The target is ferredoxin from Stanieria: MTSIKFVKEDKEIIAANGANLREKALQNGIDIYTLRGKLVNCGGYGQCGTCIVEIVEGMENLSPKTLFEERKLKRKPDSYRLACQTLVNGAISVKTKP
The starting binder is an antibody Fv, with VH and VL each numbered sequentially along the chain shown: VH: QVQLVESGPEMRKPGESLKISCKTSGYTYTDYFIAWVRQLPGKGLQWMGIIYPGEGVIRYHPSVQGHVTMSTDSSLTTAYLQWSSLKASDTGIYYCARLGGPPGPGTDPYSWGQGTLVTVSS VL: DIQLTQSPDSLAVSLGERATINCKSSQSLIDDDTGNNLLAWYQHKSGQPPKLLFFWADFRASGVSDRFSGSGSGTDFTLTIDNLQAEDVALYYCQHVDPDSSNFGQGTKLEIK

Backbone model:
Amino acid sequence: MTSIKFVKEDKEIIAANGANLREKALQNGIDIYTLRGKLVNCGGYGQCGTCIVEIVEGMENLSPKTLFEERKLKRKPDSYRLACQTLVNGAISVKTKP
Amino acid sequence: QVQLVESGPEMRKPGESLKISCKTSGYTYTDYFIAWVRQLPGKGLQWMGIIYPGEGVIRYHPSVQGHVTMSTDSSLTTAYLQWSSLKASDTGIYYCARLGGPPGPGTDPYSWGQGTLVTVSS
Amino acid sequence: DIQLTQSPDSLAVSLGERATINCKSSQSLIDDDTGNNLLAWYQHKSGQPPKLLFFWADFRASGVSDRFSGSGSGTDFTLTIDNLQAEDVALYYCQHVDPDSSNFGQGTKLEIK
């Protein structure tokens, strides 16, 4: 079991190892999309790049970045991930809508 | 199954008021956007605006800002488009559509009403 | 305000051949946050609601035949229909998709030659 802390929402959730970050955020009422992102997102299939989050702590506890993430986030800081592409295997702190 | 059912055809004279509706079912109303799109005689599709019931957001296209009012009633899962004073140039077909939101595997990304014919003439 | 201009306004293409419709925007449609092109393609047949074909310029909507393809980026976009069928006769529109403003192109009428 791992801890996922959403710093803006001041909310911490517990998830199984390998949990999908996007799915856990949505299941717990965490708003990860901007208004534009809500209109144009892909439902988490890793094809749109709209589920951007910043990993504040615990980047080492996440699955490796996918090739899709590397392409979509190439102009963003290394701490940025796509929530739909991110599996959580240890405690992390994450910032939505960075 | 997702459905958007629009109110029936309307005939009006210039200066009269009108409110048309788009009743939705088969999904969580507050998770998705509702757009209004019209087609005027001899013209193409025109975006009128969008409602996001989950956050109470309403955005109008500039061409209709101040002329129409869009609203929603989440308890009835119904979106509305209304005029306080119709013009003959409002004659056309008005579509509502469900857009965006958290689509999942096997869901249609967009769903449309069948359209409401509005005729405004003397 | 972003304007979309389609070309041609109408075209006639023989059954089994390729139809090509272009859409040009007055500004780049690339979303700086995601790199996606915020452009959709629609098919509109008389007596029916519009049907979404593509979003993000080239992402096929559910239920759309693989004879259709979308391409392009930035300001120049193309809808291509291979092996044209009689049921493809319709109006086709591009649209800039954004919650704060959105516009359709003027439409392109596709007919069988």
């Amino acid at each position: 079991m791992t801890s996922i802390k959403f710093v803006k929402e001041d909310k911490e959730i517990i998830a199984a190892n390998g949990a999908n970050l996007r799915e856990k955020a949505l299941q717990n009422g965490i708003d990860i999309y901007t208004l534009r992102g809500k209109l144009v997102n892909c439902g988490g299939y890793g094809q749109c790049g709209t589920c951007i989050v910043e990993i504040v702590e615990g980047m080492e506890n996440l699955s490796p970045k996918t090739l899709f993430e590397e392409r979509k986030l190439k102009r963003k800081p290394d701490s940025y991930r796509l929530a739909c592409q991110t599996l959580v295997n240890g405690a992390i702190s994450v910032k939505t809508k960075p | 199954q997702v459905q958007l059912v629009e109110s029936g055809p309307e005939m009006r004279k210039p200066g009269e008021s009108l409110k048309i509706s788009c009743k939705t079912s088969g999904y969580t109303y507050t998770d998705y956007f509702i757009a209004w799109v019209r087609q005027l005689p001899g013209k193409g599709l025109q975006w009128m605006g969008i409602i996001y019931p989950g956050e109470g957001v309403i955005r109008y296209h500039p061409s209709v800002q101040g002329h129409v009012t869009m609203s929603t009633d989440s308890s009835l899962t119904t979106a509305y488009l209304q005029w306080s004073s119709l013009k003959a140039s409002d004659t056309g077909i008005y579509y509502c559509a469900r857009l965006g939101g958290p689509p999942g595997p096997g869901t249609d990304p967009y769903s449309w009403g069948q359209g409401t014919l509005v005729t405004v003439s003397s | 305000d972003i304007q979309l201009t389609q070309s041609p306004d109408s075209l006639a293409v023989s059954l089994g051949e390729r139809a090509t419709i272009n859409c040009k925007s007055s500004q780049s449609l690339i979303d700086d946050d995601t790199g996606n092109n915020l452009l959709a393609w629609y098919q509109h047949k008389s007596g029916q609601p519009p049907k979404l074909l593509f979003f993000w310029a080239d992402f096929r909507a559910s239920g759309v035949s693989d004879r259709f393809s979308g391409s392009g980026s930035g300001t120049d976009f193309t809808l291509t229909i291979d092996n044209l069928q009689a049921e493809d006769v319709a109006l086709y529109y591009c649209q800039h998709v954004d919650p704060d403003s959105s516009n359709f192109g003027q439409g392109t009428k596709l007919e069988i030659k």
Every structure here was computed rather than measured, and each change in binding reflects how a structure prediction model scored that variant's interface.

## Trial 1: VH Ile50Thr, Gly54Leu and Gly106Ser

This mutant carried three swaps in the heavy chain. Ile50, in CDR-H2, packed against ferredoxin's Leu39. Gly54, in the same loop, and Gly106, in CDR-H3, had no lasting contact with the target. Binding was predicted to be diminished by the three swaps together, so the starting design remained the best design so far. The model did not settle on a reliable placement for this mutant, which leaves no new contacts to read. One plausible factor is Ile50Thr, which put a smaller, more polar side chain opposite a greasy leucine, but the trial cannot separate it from the other two.

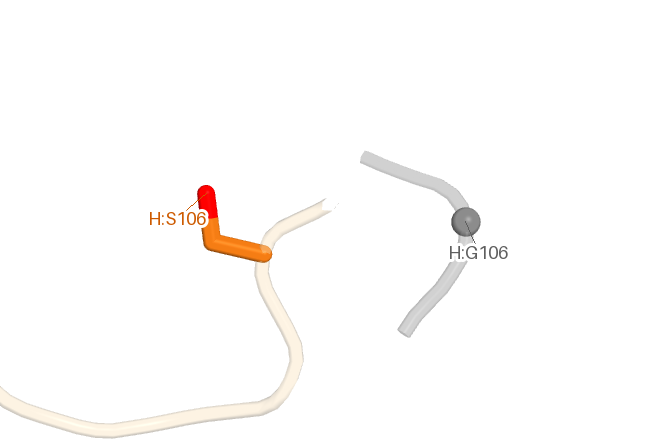
VH Gly106Ser, with the old residue in gray and the new one in orange, laid onto the earlier design's pose; no target residue (these would be blue) lies close enough to be drawn. Dashes in these pictures mark polar contacts in a single prediction; the text goes by what most predictions agree on, which may be fewer bonds.

## Trial 2: VL Asp31Asn and Gly35Phe

Both swaps fell in CDR-L1. Asp31 formed a salt bridge with ferredoxin's Arg36, while Gly35 made no steady contact. For the binder carrying this pair, the modelled association with the target was disfavored relative to the best design so far, which was kept. Again the predicted pose was too uncertain to say what Asn31 or Phe35 touched. Asn is close in size to Asp but has no charge, so a weaker attraction to Arg36 may have contributed. The bulky Phe35 may have mattered as well.

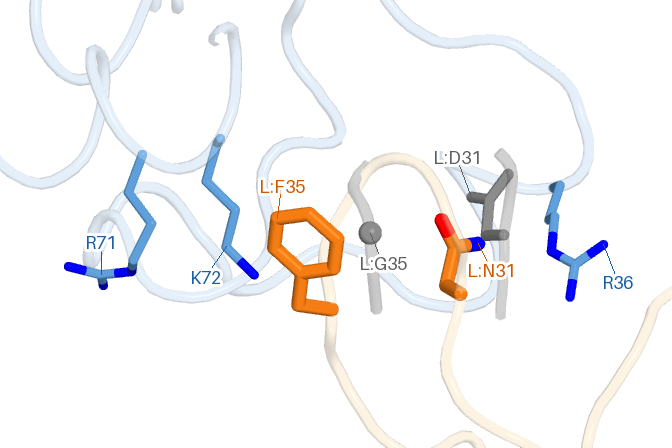
VL Gly35Phe and Asp31Asn, with the target's Arg36, Arg71 and Lys72.

## Trial 3: VH Tyr52Trp and Pro105Phe

Here one aromatic residue replaced another in CDR-H2, and an aromatic replaced a proline in CDR-H3. Tyr52 packed against ferredoxin's Leu35 and Lys38, and Pro105 against its Tyr45. The predicted affinity conferred by the two swaps trailed that of the best design so far, which went forward unchanged. No trustworthy pose came with the result, so the new contacts are unknown. Both incoming side chains are larger than the ones they replaced, and crowding is a possible cause, though the prediction does not show it.

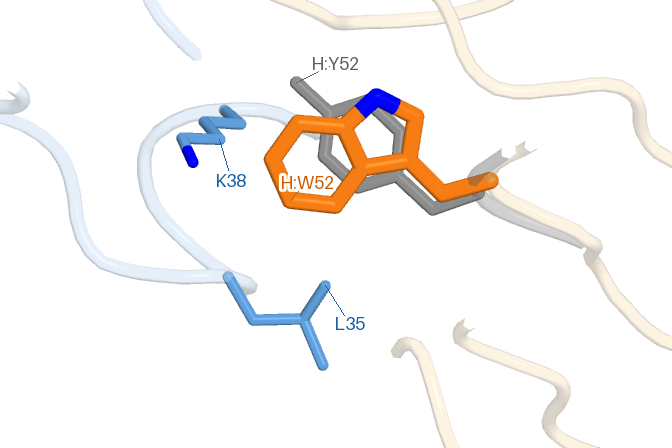
VH Tyr52Trp beside the target's Leu35 and Lys38.

## Trial 4: VH Pro109Phe

This was a single swap, late in CDR-H3, at a proline with no steady contact to ferredoxin. With Pro109Phe in place, affinity for the target was predicted to increase, and the mutant became the best design so far. Phe109 itself still made no lasting contact with the target. The one change at the interface was elsewhere: VL Phe55, a framework residue, now packed against ferredoxin's Val40. Whether the swap brought that about is not clear from the contacts, so the reason for the gain stays open.

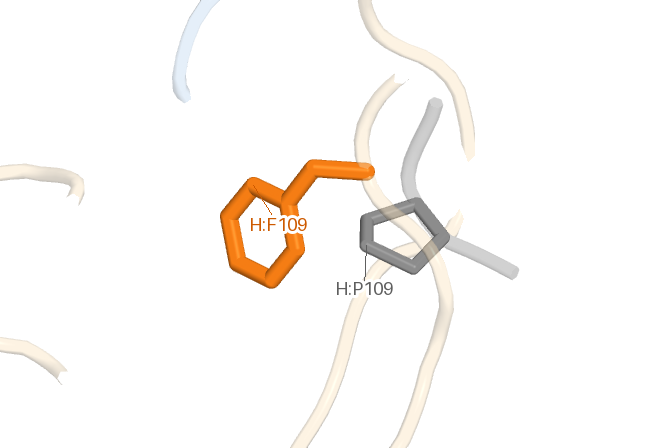
VH Pro109Phe, with no target residue close enough to be drawn.

## Trial 5: VH Phe33Ile and Pro105Ser

Phe33, in CDR-H1, packed against three ferredoxin residues: Leu35, Lys38 and Leu39. Pro105, in CDR-H3, packed against Tyr45. When the two swaps were examined together, binding was predicted to be diminished, and the best design so far was retained. Ile33 still reached Lys38 and Leu39 but no longer Leu35, and Ser105 had no steady contact. Nearby, VH Ile50 moved its packing from Leu39 to Leu35, VH Arg59 began to pack on Leu35, and VL Val97 on Val40, while VH Glu55 lost its salt bridge with Lys38. A likely reading is that the smaller side chains covered less of the greasy surface, though the share of each swap is unknown.

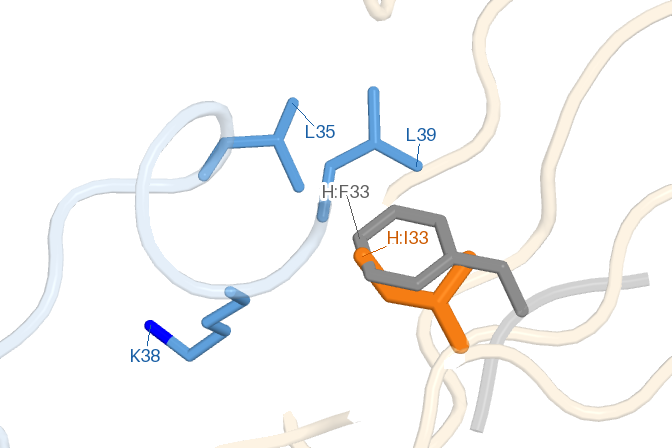
VH Phe33Ile with the target's Leu35, Lys38 and Leu39.

## Trial 6: VH Gly100Glu

Gly100 sits in CDR-H3, where it made only slight contact with ferredoxin's Lys38 and Leu39. This mutant exchanged it, alone, for a longer, negatively charged residue. For the binder carrying Gly100Glu, association with the target was predicted to be disfavored relative to the best design so far, which stood. The model gave no dependable position for Glu100. A negative charge near Lys38 might have looked promising on paper, so the trouble may lie in fitting a large side chain where there had been none.

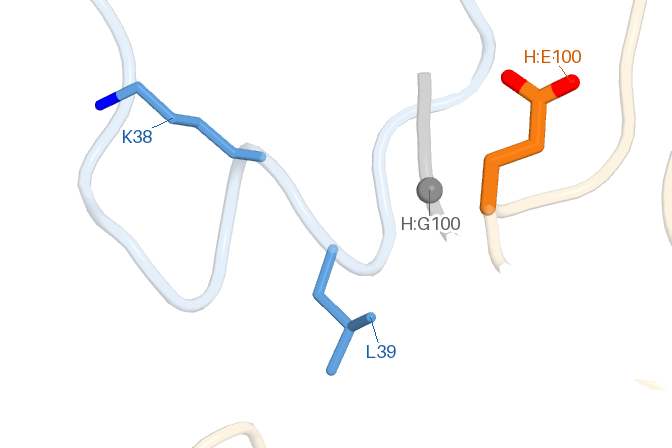
VH Gly100Glu near the target's Lys38 and Leu39.

## Trial 7: VH Gly104Phe

Another CDR-H3 glycine was swapped here. Gly104 lay at the edge of contact with ferredoxin's Cys42, Tyr45 and Gln47. The computed affinity conferred by Gly104Phe equaled that of the best design so far, and with no gain the swap was not carried forward. Phe104 did pack against Tyr45, as one aromatic residue can against another. That extra contact brought no predicted benefit, and the other contacts do not show why.

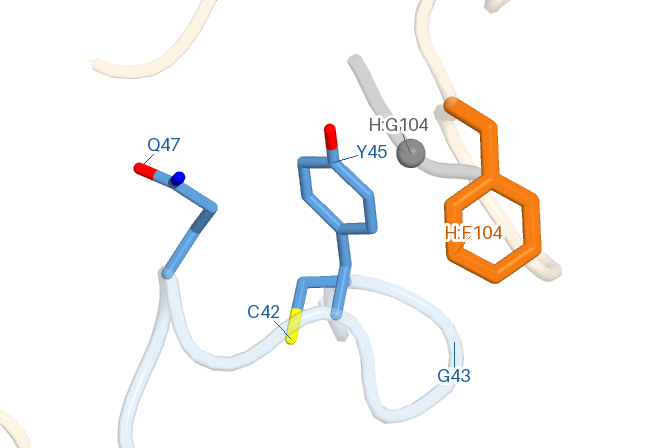
VH Gly104Phe with the target's Cys42, Gly43, Tyr45 and Gln47.

## Trial 8: VH Gly106Ser and Phe109Ser

Both swaps lay in CDR-H3, and neither Gly106 nor Phe109 had a steady contact with ferredoxin beforehand. Gly106Ser had appeared before, in Trial 1, alongside two other swaps. With this pair, affinity for the target was expected to increase, and the mutant became the best design so far. Ser106 now used its side chain to hydrogen-bond to the backbone of Leu39 and Asn41, paired backbone to backbone with Asn41, and packed against Val40. Ser109 still touched nothing steadily. The new hydrogen bonds are the likeliest source of the gain, but the effect of Phe109Ser was not isolated.

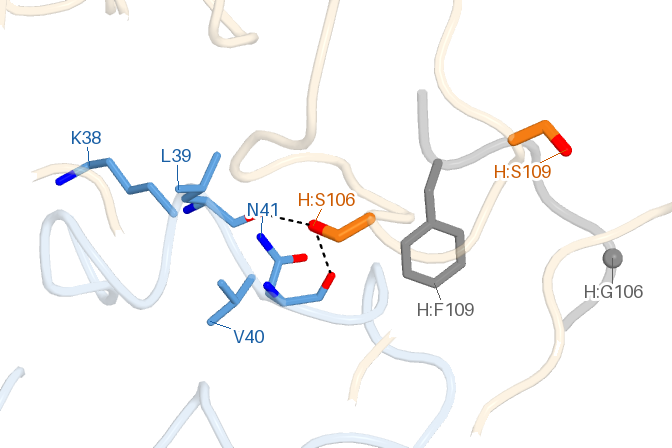
VH Gly106Ser and Phe109Ser with the target's Lys38, Leu39, Val40 and Asn41, the old binder being laid onto the new pose.

## Trial 9: VL Trp56Asn

Trp56, in CDR-L2, hydrogen-bonded through its side chain to the backbone of ferredoxin's Val40 and packed against Cys42, Gln47 and Cys48. This mutant replaced it with the much smaller, polar Asn. Binding to the target was predicted to be unaffected by the swap, and the best design so far kept its tryptophan. Asn56 preserved the hydrogen bond to Val40 but lost the packing. Elsewhere, VL Asp31 packed against Arg36 and VL Phe59 against Cys42. The retained hydrogen bond and these new contacts may have offset the lost packing.

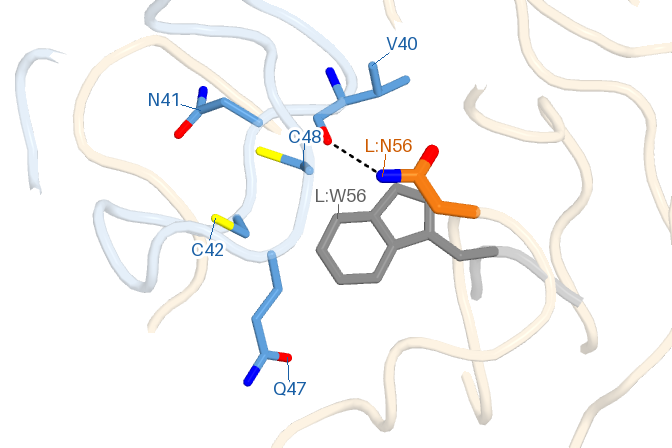
VL Trp56Asn with the target's Val40, Asn41, Cys42, Gln47 and Cys48.

## Trial 10: VH Pro102Gln and VL Asn36Asp

Pro102, in CDR-H3, hydrogen-bonded through its backbone to ferredoxin's Arg22 and packed against Tyr33 and Lys38. Asn36, in CDR-L1, packed against Cys48 and hydrogen-bonded to that residue's backbone and to Lys72. For the binder carrying both swaps, the modelled association with the target was favored over the best design so far, so the mutant took its place. Gln102 kept only the packing on Tyr33. Asp36 still packed on Cys48, hydrogen-bonded to the backbone of Gly49, and formed a salt bridge with Lys72. The backbone hydrogen bond to Lys72 passed from VL Thr34 to VL Gly35. The new pairing of opposite charges may have helped, but the two swaps were not tested apart.

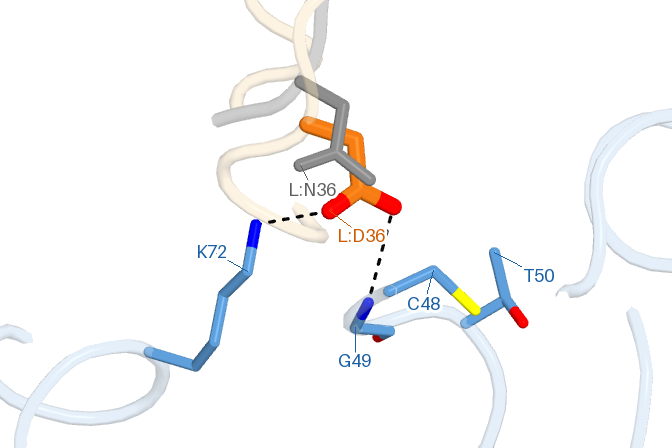
VL Asn36Asp with the target's Cys48, Gly49, Thr50 and Lys72.

## Trial 11: VH Gly54Leu and Gln102Pro, VL Asp36Ile

This mutant restored the original proline at VH 102, replaced the charged Asp36 with a greasy Ile, and brought back Gly54Leu from Trial 1. Gln102 packed on ferredoxin's Tyr33. Asp36 touched Cys48, Gly49 and Lys72, the last through a salt bridge. Gly54 had no steady contact. The predicted affinity conferred by the three swaps exceeded that of the best design so far, and all three were carried forward. Pro102 regained its backbone hydrogen bond to Arg22 and its packing on Lys38, while keeping Tyr33. Ile36 kept only the packing on Cys48, and Leu54 still made no steady contact. VL Thr34 took back the backbone hydrogen bond to Lys72 from Gly35, while VL Trp56 lost its packing on Asn41 and VL Val97 its packing on Val40. The recovered Pro102 contacts may explain part of the gain, and the salt bridge to Lys72 was evidently not essential to the prediction.

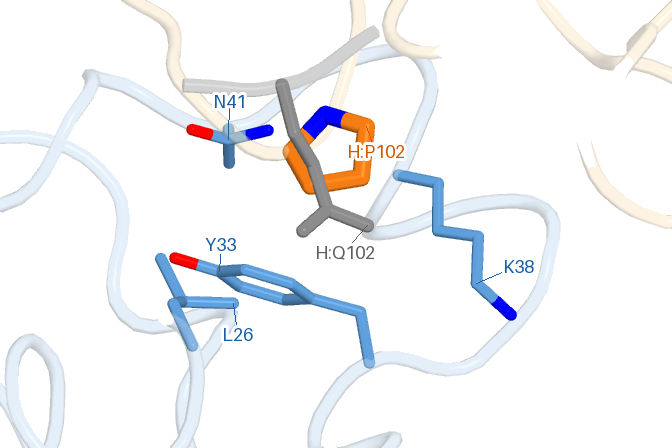
VH Gln102Pro with the target's Leu26, Tyr33, Lys38 and Asn41.

## Trial 12: VH Arg59Leu and Pro105Gln, VL Asp33Asn

Arg59, in CDR-H2, only grazed ferredoxin's Leu35. Pro105, in CDR-H3, packed against Cys42 and Tyr45, and Asp33, in CDR-L1, formed a salt bridge with Lys76. With all three swapped, affinity for the target was predicted to decrease, and by a large margin, so the best design so far was left as it was. Leu59 grazed Leu35 just as Arg59 had. Gln105 lost its steady contacts, and Asn33 kept a hydrogen bond to Lys76 but not the salt bridge. VH Tyr52 gained packing on Leu35, while VH Val57 lost its own there and VH Ser106 lost its hydrogen bond to the backbone of Leu39. The missing charge and the missing proline packing are both reasonable suspects, and the trial does not rank them.

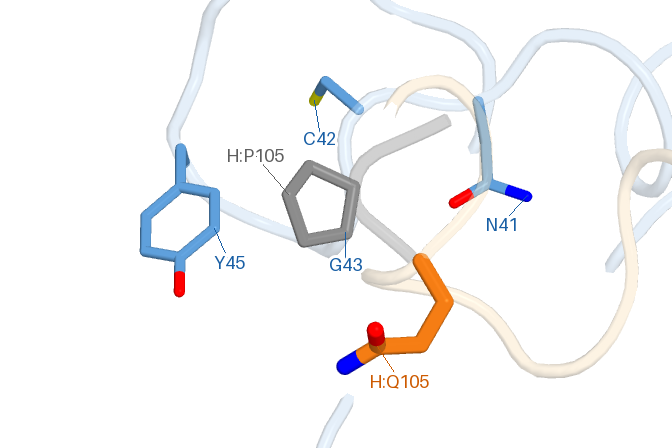
VH Pro105Gln with the target's Asn41, Cys42, Gly43 and Tyr45.

## Trial 13: VH Arg59Lys, Pro102Leu and Ser106Tyr

Arg59 still only grazed ferredoxin's Leu35. Pro102 held Arg22 through a backbone hydrogen bond and packed on Tyr33 and Lys38. Ser106 hydrogen-bonded to Leu39 and Asn41 and packed on Val40. Binding was predicted to be diminished by the three swaps together, and none was kept. Lys59 packed on Leu35, and Leu102 reproduced every contact of Pro102. Tyr106, however, gave up the contacts of Ser106 and instead packed on Tyr45 and Gln47, with a hydrogen bond to Gln47. VH Glu55 gained packing on Lys38, and VH Pro103 lost its backbone hydrogen bond to Arg22. The larger Tyr106 probably could not occupy the small serine's place, which may account for much of the drop.

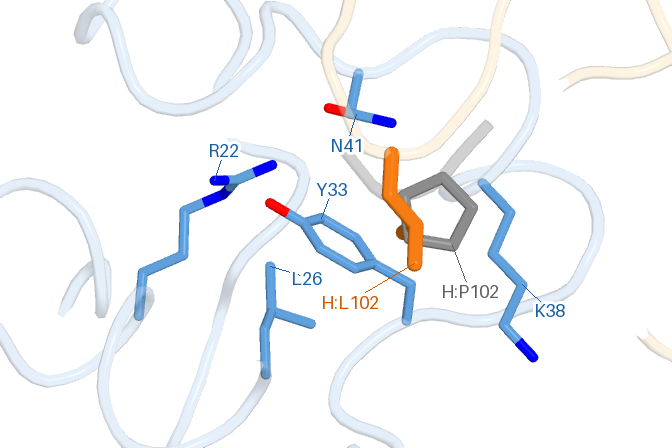
VH Pro102Leu with the target's Arg22, Leu26, Tyr33, Lys38 and Asn41.

## Trial 14: VL Ile36Asn and Ser102Gly

The first swap returned the starting residue to VL position 36, in CDR-L1, where Ile36 packed on ferredoxin's Cys48. The second removed the side chain of Ser102, a CDR-L3 residue without steady contact. For the binder carrying both, association with the target was predicted to be disfavored relative to the best design so far, which was kept. Asn36 formed hydrogen bonds to the backbone of Cys48 and to Lys72 but lost its packing, and Gly102 touched nothing steadily. VL Val97 gained packing on Val40. In exchange, VH Pro103 lost its backbone hydrogen bond to Arg22, and VL Trp56 lost its hydrogen bond to Val40 and its packing on Gln47. These losses may outweigh the new polar contacts.

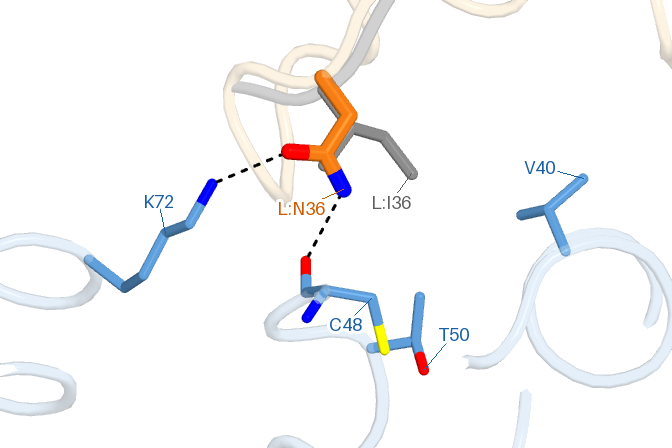
VL Ile36Asn with the target's Val40, Cys48, Thr50 and Lys72.

## Trial 15: VL Asp31Tyr and Asp33Arg

Both swaps removed an acidic residue from CDR-L1. Asp31 formed a salt bridge with ferredoxin's Arg36, and Asp33 formed one with its Lys76. The predicted affinity conferred by the pair trailed that of the best design so far, which was retained. Tyr31 packed on Arg36 and hydrogen-bonded to the target's Thr34, while Arg33 packed on Ile52 and hydrogen-bonded to the backbone of Pro98. The likely reason is electrostatic: two attractions to basic residues were gone, and one position now carried a positive charge itself.

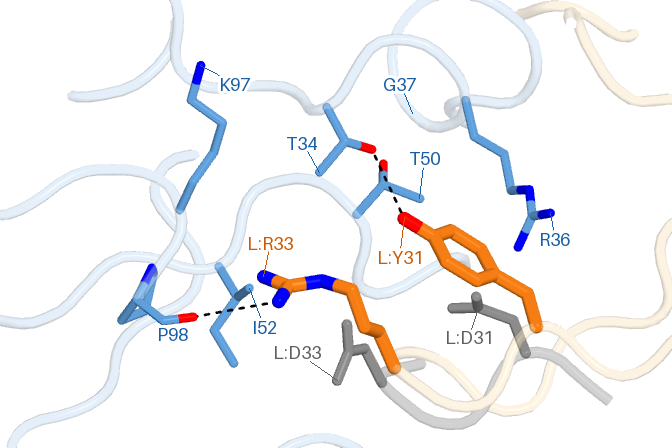
VL Asp33Arg and Asp31Tyr with the target's Thr34, Arg36, Gly37, Thr50, Ile52, Lys97 and Pro98.

## The final design

The best design overall was the mutant from Trial 11, predicted to bind far better than the start. It differs from the start by VH Gly54Leu, Gly106Ser and Pro109Ser, and VL Asn36Ile: VH: QVQLVESGPEMRKPGESLKISCKTSGYTYTDYFIAWVRQLPGKGLQWMGIIYPLEGVIRYHPSVQGHVTMSTDSSLTTAYLQWSSLKASDTGIYYCARLGGPPGPSTDSYSWGQGTLVTVSS VL: DIQLTQSPDSLAVSLGERATINCKSSQSLIDDDTGINLLAWYQHKSGQPPKLLFFWADFRASGVSDRFSGSGSGTDFTLTIDNLQAEDVALYYCQHVDPDSSNFGQGTKLEIK

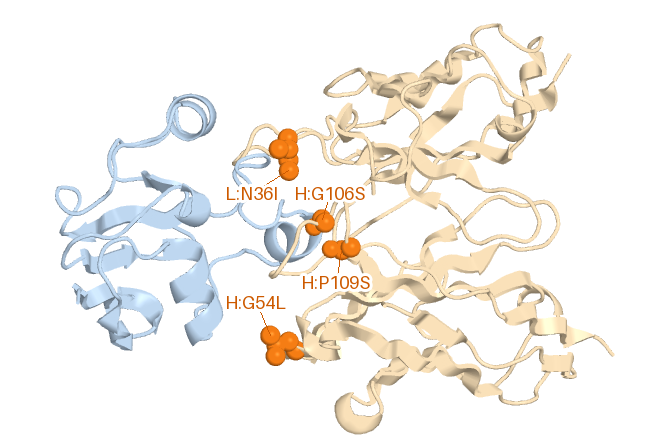
The whole final complex, with the target in pale blue, the binder in pale orange, and the side chains that differ from the start as orange spheres.

## What this target wants from a binder

The predictions favor a binder that matches two features of ferredoxin's surface: its basic residues and its greasy patches.

For the basic residues, they favor acidic side chains at VL Asp31 and Asp33, facing Arg36 and Lys76. Every mutant that lost either one was predicted to be worse, though always with other swaps present. VL Asp98, which also pairs with Arg36, and VH Glu55, which pairs with Lys38, were never swapped. Charge is not welcome everywhere, however: VH Gly100Glu, tested alone near Lys38, was predicted to weaken binding.

Around Leu35, Leu39 and Val40, the predictions favor greasy and aromatic side chains, such as VH Phe33, Ile50 and Tyr52. Swaps at these three positions fared worse, again only in company. VH Pro105 belongs to the same picture, since Phe, Ser and Gln all accompanied predicted losses there. At VL 36, Ile appeared in the best design, while Asp had also accompanied a gain over Asn, so packing on Cys48 seems sufficient without a salt bridge to Lys72. VL Trp56 packs broadly, yet Asn was predicted to do equally well.

In CDR-H3, a small residue able to hydrogen-bond looks best at VH 106: Ser accompanied a gain in Trial 8, though not in Trial 1, and the bulkier Tyr accompanied a loss. Pro102 suits its place beside Arg22, Tyr33 and Lys38, but Gln was tolerated in a mutant that improved. VH 54 and 109 improve the prediction, if at all, without touching the target, so their role remains uncertain.

What to avoid, on these predictions, is removing the acidic residues of CDR-L1, putting bulk at VH 100 or 106, and trading the greasy contacts for small polar ones at VH 33, 50 or 105.